The target is a PadR family transcriptional regulator from an unclassified Pseudonocardia, possibly just one domain of it.

Target sequence: MEVRDRRHVDLLLLATAATGPANGRELVDRVRERSGGLFTLPLPVVTHQLHRLTTNRLVQVTGDRGAQRRYSLTPLGERVLATRRREWEAFARGSTGVLDAAE

Starting minibinder sequence: MSLEEEIKEEAKRILKAPPEDKLKILLEFLEEAKEKGYNPKNVFNKFFEEFYNIATAKELGSFIYAVYDSPELEELRKELRKLLEEQ

This is the structural model for those sequences.
Amino acid sequence: MEVRDRRHVDLLLLATAATGPANGRELVDRVRERSGGLFTLPLPVVTHQLHRLTTNRLVQVTGDRGAQRRYSLTPLGERVLATRRREWEAFARGSTGVLDAAE
Amino acid sequence: MSLEEEIKEEAKRILKAPPEDKLKILLEFLEEAKEKGYNPKNVFNKFFEEFYNIATAKELGSFIYAVYDSPELEELRKELRKLLEEQ
Repeated sequence: MEVRDRRHVDLLLLATAATGPANGRELVDRVRERSGGLFTLPLPVVTHQLHRLTTNRLVQVTGDRGAQRRYSLTPLGERVLATRRREWEAFARGSTGVLDAAE
Repeated sequence: MSLEEEIKEEAKRILKAPPEDKLKILLEFLEEAKEKGYNPKNVFNKFFEEFYNIATAKELGSFIYAVYDSPELEELRKELRKLLEEQ
């Protein structure tokens, strides 16, 4: 399944990075595995969004090349993740209510 | 030479190329791969994996800017998007 919404890609990456420092390849693998294979993000997509998240100070990077380059959440990134998780949970509850009524 | 070996060598060549030329060189490589019957999207993804492994953080950031964000390269970026989205 392709994830086309930038906000959803960001949520997935923030949540996955929160489980520990990881390079971009590891983040791709974690998203795929944790979604049961449903979400497969190409490395260029992940790398582009990680660059944007780093520029916005939500993610920090250490190391320089390939596997040495690891991404983790900043304190601001942790707060944004918490907010985005609550928003998603509210949307999911509301959406489920509406969808269930359409039976 | 196998496609995988060509991709690895191309990643090294593009890494060393002047920043203003990198996207043009990449497009030419992807067009050549398409003419040989390869899927340009798959070739690009494999290229990016090689480039990702050998580039410094600065070189990677510069390349990401050129491919996705640069207004000065907008026409080339449009060509890349079209090539990668074709059936």

Every structure and effect described here is a computed prediction, not a measurement.

Q: If the binder adopts Y68N and D69H, are they worth keeping?

A: No, predicted binding declines sharply. In the parent sequence, Y68 of helix 4 rests against target H48, and binder D69 hydrogen-bonds to the same histidine. The mutant cannot be placed reliably on the target, so neither replacement can be singled out.

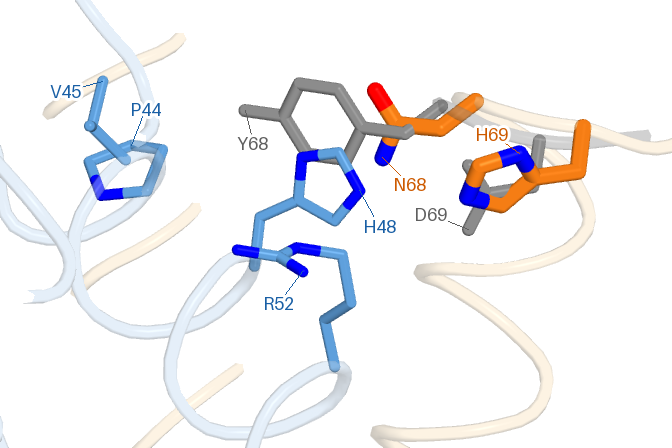
Y68N and D69H near target H48 and R52, with old side chains gray, new ones orange and target residues blue. Here and below, any dashes link polar atoms that lie close in one sampled model; a bond that most other predictions lack is treated as absent in the text.

Q: Do A55S, Y68F and D69S improve binding, or are they a liability?

A: They are a predicted liability. Binder loop residue 55 keeps its backbone hydrogen bond to target R69, and F68 still lies against target H48. S69, however, hardly reaches that histidine, and the missing hydrogen bond may explain the decline.

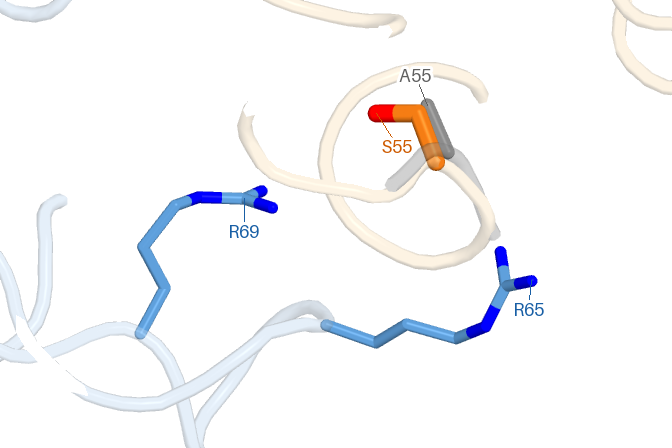
A55S with target R65 and R69.

Q: Any binding benefit from A57W, L60Y and Y68S?

A: None; the predicted loss is large. In the parent's helix 4, A57 bonds through its backbone to target D64, L60 touches target T47, and Y68 meets target H48. The two bulky new rings may not fit, but the mutant yields no trustworthy complex to inspect.

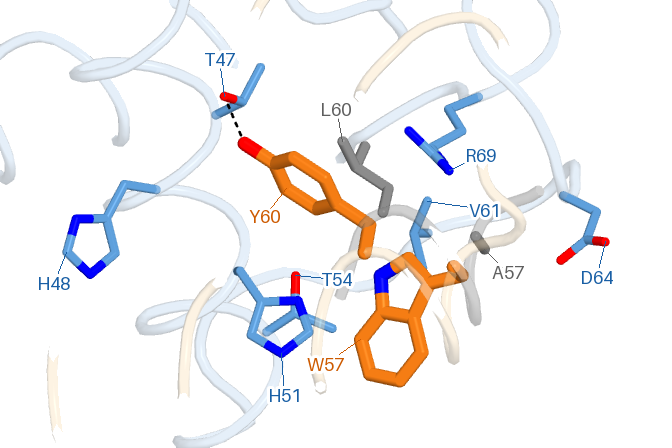
A57W and L60Y near target T47, V61, D64 and R69.

Q: Would F44Y, L60F and G61Q be worth adopting?

A: No, modelled binding falls steeply. Binder Y44, in helix 3, still meets target P44, F60 meets target T47, and Q61 reaches target H51, which glycine only grazed. But binder I64 loses target T47 and H48, and binder D69 loses its hydrogen bond to H48. The added bulk may push helix 4 out of position.

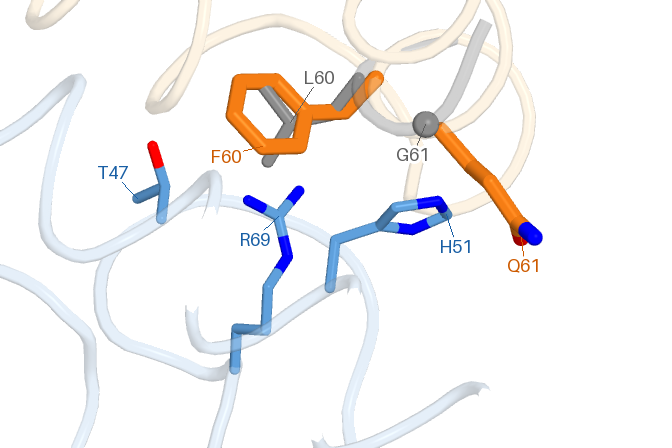
L60F and G61Q with target T47, H51 and R69.

Q: Do T56S, A57T and Y68M help binding or hinder it?

A: They improve predicted binding, and this mutant becomes the parent sequence. Binder T57 keeps a backbone link to target D64 and adds what alanine lacked: contact with target V61 and hydrogen bonds to the D64 backbone and target R69. Binder loop residue 56 shifts from target D64 to R65, while M68 stays against target H48, now joined by binder D69. Threonine's hydroxyl looks well suited to this polar loop, though the three replacements share the credit.

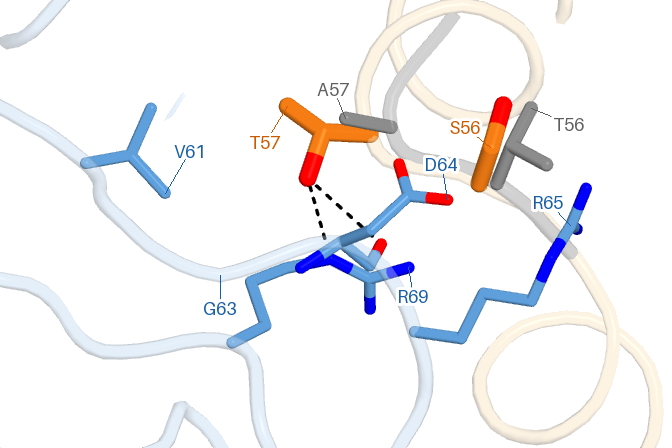
A57T and T56S with target V61, D64, R65 and R69.

Q: Is there any binding benefit from M68F and D69E?

A: No predicted benefit, no harm, and the parent sequence stays. Binder F68 touches target P44 as well as H48. Binder E69 keeps the hydrogen bond to H48 and forms a salt bridge with target R52, but the added contacts bring no clear gain.

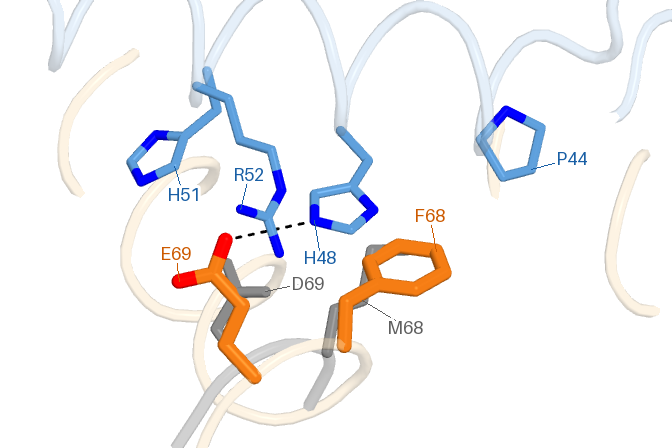
D69E and M68F with target P44, H48, H51 and R52.

Q: If S56K and D69S are adopted, are they worth keeping?

A: No, predicted binding drops heavily. Binder K56 touches target D64 and R65 but brings its positive charge close to that arginine, and the salt bridge from binder E59 to R65 disappears. Binder S69 lets go of target H48, and binder Y52 loses target N23. Repulsion and the missing acid could both contribute.

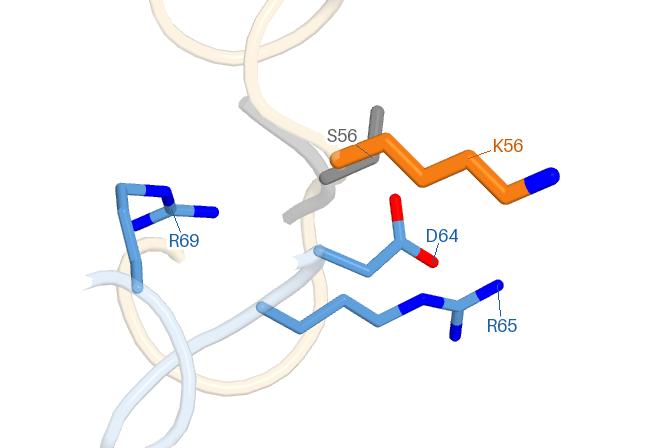
S56K with target D64, R65 and R69.

Q: Does F44A improve binding, or is it a liability?

A: It is a major predicted liability. Binder F44 rests on target P44, whereas alanine makes no lasting contact, probably because it is too short. Farther away, binder Y52 loses target N23 and binder S56 loses target R65, suggesting that this contact helps seat the whole binder.

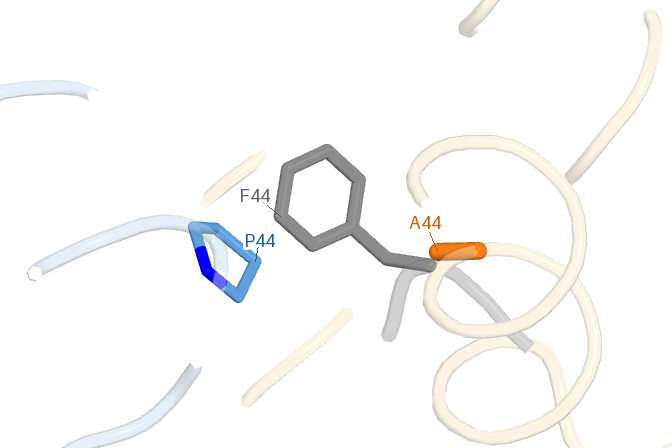
F44A with target P44.

Q: Any binding benefit from S56M?

A: Neither benefit nor harm is predicted, so it is not kept. Binder M56 touches target D64 as well as R65, and binder T57 gains a hydrogen bond to the target G63 backbone, but binder E59 loses its salt bridge to R65. A long, uncharged side chain seems tolerable here, which hints that lysine's length was not the earlier problem.

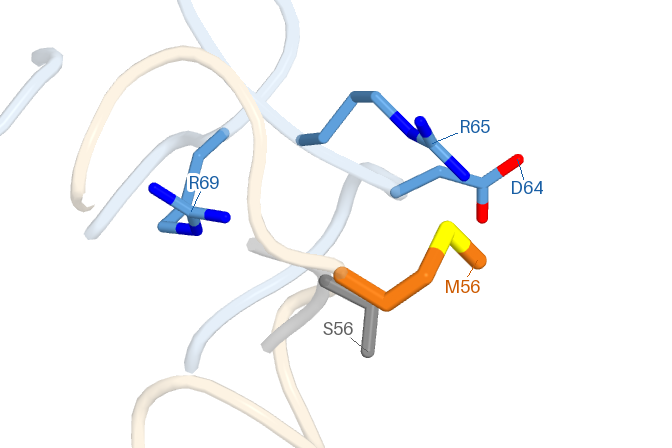
S56M with target D64, R65 and R69.

Q: Would P19D and Y52D be worth keeping for binding?

A: Yes, predicted binding improves, and both enter the parent sequence. Binder Y52, in helix 3, touches target L43, T47 and R69 and hydrogen-bonds to target N23 and the G24 backbone. D52 gives up that broad contact for a salt bridge with R69, keeping its backbone bond to that arginine. Binder position 19, in helix 2, has no stable target contact either way. The new charge pair is thus the likelier cause, though it is not tested alone.

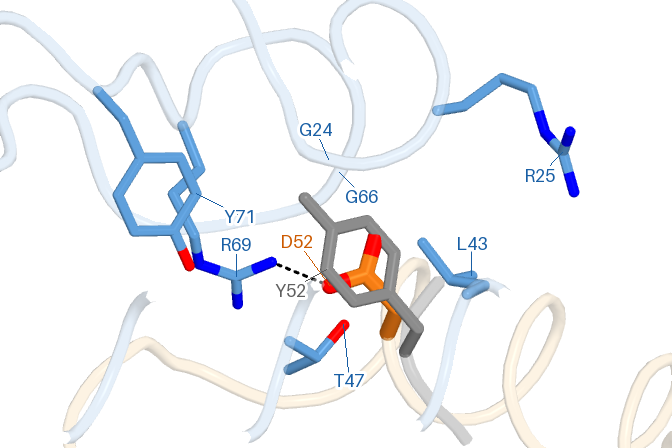
Y52D with target G24, R25, L43, T47 and R69.

Q: Is F44E an improvement to binding or a liability?

A: It improves modelled binding and is carried forward. Binder E44 still lies against target P44, presumably through the carbon stretch that alanine lacks, so no aromatic ring is required. Binder N45 gains a hydrogen bond to the target L43 backbone and binder L60 regains target R69, while backbone bonds from binder N53 and S56 are lost. These contacts do not fully explain the gain.

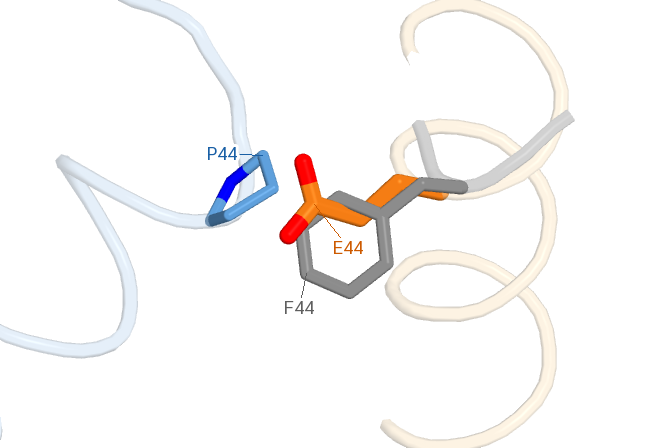
F44E with target P44.

Q: Any binding benefit from I64A, D69E and L76V?

A: None; a large loss is predicted. Binder I64, in helix 4, spans target T47, H48 and H51, but alanine falls short of H51. Binder E69 holds H48 but lacks the salt bridge that D69 makes with target R52 in this parent. Binder position 76, in helix 5, stays clear of the target. The shrunken hydrophobic contact is a plausible cause.

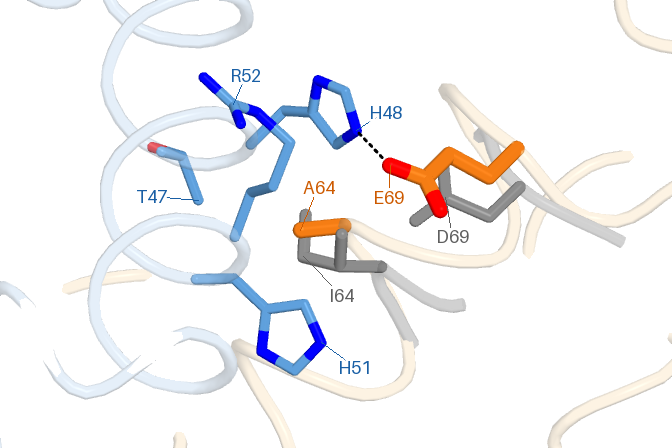
I64A and D69E with target T47, H48, H51 and R52.

Q: If E4D, D69E and L76V are adopted, are they worth keeping?

A: Not especially; predicted binding barely changes, and the parent sequence stands. Binder positions 4 and 76 form no persistent target contacts. Binder E69 again holds target H48 without the R52 salt bridge, and binder K41 comes near the like-charged target R4. Tolerance of D69E and L76V here points to I64A in the previous mutant.

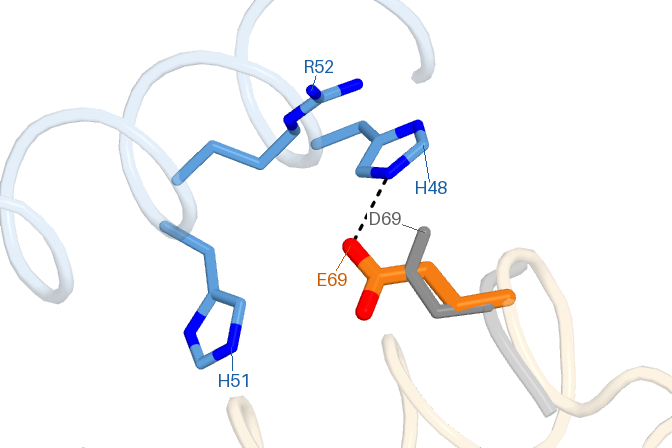
D69E with target H48, H51 and R52.

Q: Do D52E, L60G and I64L improve binding, or are they a liability?

A: They are a severe predicted liability, and the mutant finds no dependable placement. In the parent, binder D52 and L60 both engage target R69, while L60 and I64 cover target T47. Glycine removes a side chain and tends to loosen helices, but its effect cannot be separated from the two subtler replacements.

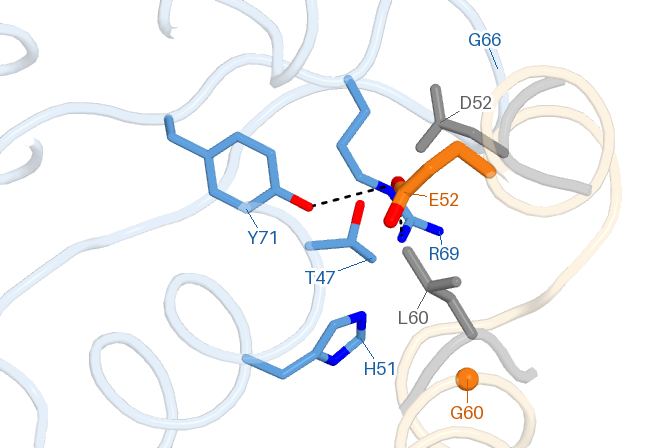
D52E and L60G near target T47, G66 and R69.

Q: Does binding gain anything from E44R, N45L and D69S?

A: Nothing; it is predicted to suffer greatly. Binder R44 leaves target P44, and L45 touches that proline but forfeits asparagine's hydrogen bond to the target L43 backbone. Binder S69 abandons target H48 and R52, and binder K41 loses its salt bridge to target E2. Removing two acids and adding an arginine may suit this arginine-rich target poorly.

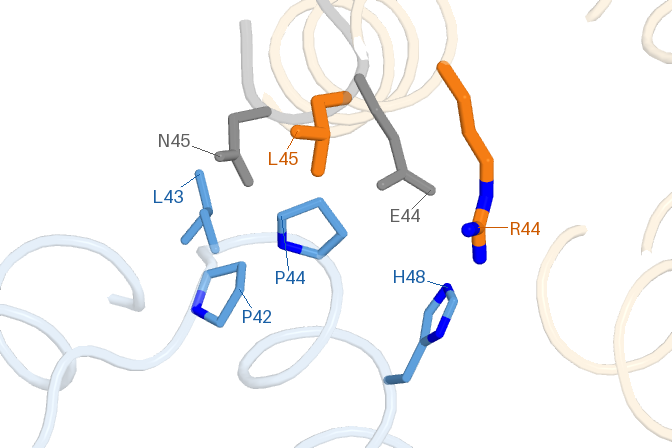
N45L and E44R with target P42, L43, P44 and H48.

Q: Would I64A and D69E be worth adopting as a pair?

A: No, computed binding declines sharply. Binder E69 retains all of aspartate's contacts, including the salt bridge to target R52. Yet binder A64 again misses target H51, and binder M68 slips off target P44. Since D69E appears in two neutral mutants, losing the isoleucine is the likely cause.

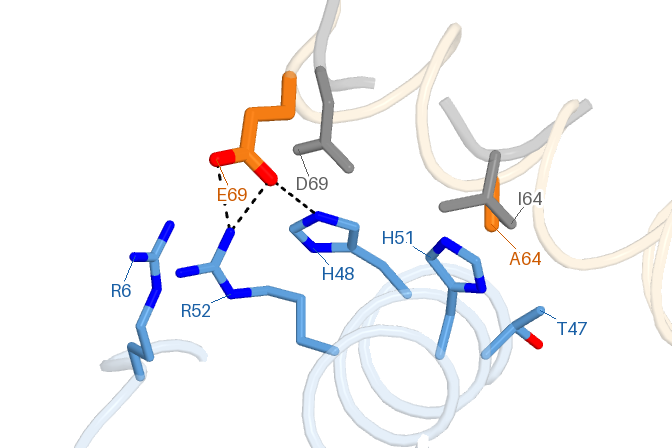
D69E and I64A with target T47, H48, H51 and R52.

Q: Do E49S, L60K and I64Q strengthen binding or weaken it?

A: They weaken predicted binding greatly, leaving the mutant's position on the target uncertain. In the parent, binder E49 pairs with target R25, and binder L60 and I64 form a nonpolar patch over target T47. The replacements remove the acid, make the patch polar and could put lysine near target R69; any of these might matter.

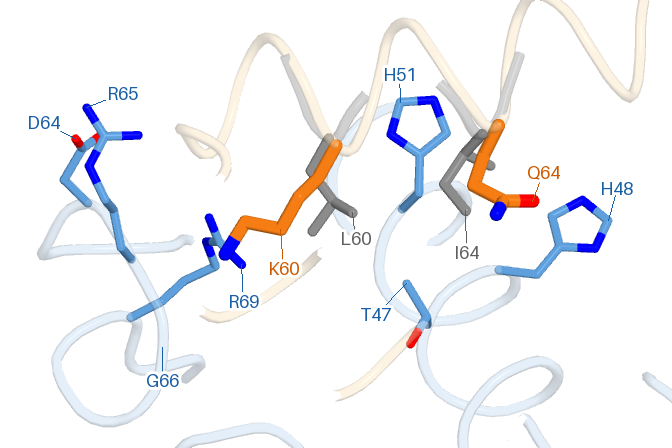
I64Q and L60K near target T47, H48, H51 and R69, with the mutant laid onto the parent's pose.

The best design overall carries P19D, F44E, Y52D, T56S, A57T and Y68M. It is predicted to bind far better than the starting design, with a confidently modelled interface.

Final sequence: MSLEEEIKEEAKRILKAPDEDKLKILLEFLEEAKEKGYNPKNVENKFFEEFDNIASTKELGSFIYAVMDSPELEELRKELRKLLEEQ

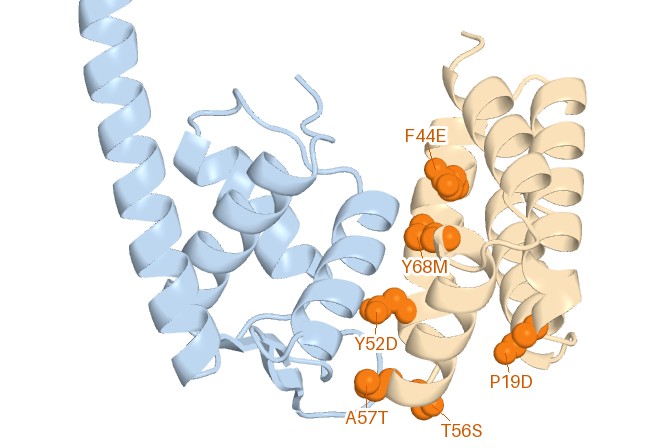
The whole final complex, with the target pale blue, the binder pale orange and side chains that differ from the start as orange spheres.

The predictions favor a nonpolar center bordered by acids. Binder F48, L60, I64 and M68 cover target L43, P44, T47, H48 and H51, and position 64 appears to need isoleucine's reach. Binder E49, D52, E59 and D69 pair with target R25, R69, R65 and R52, respectively. Position 69 accepts either acid, both of which hydrogen-bond to target H48. Binder position 44 should stay against target P44, with glutamate preferred to phenylalanine, and binder T57 offers a small hydroxyl-bearing side chain to the target loop around D64 and R69.

The predictions argue against alanine at binder position 44 and probably at 64. On the weaker evidence of combined replacements, they also disfavor losing the acid at 69, adding positive charge at 44, 56 or 60, and exchanging L60 for glycine or an aromatic ring.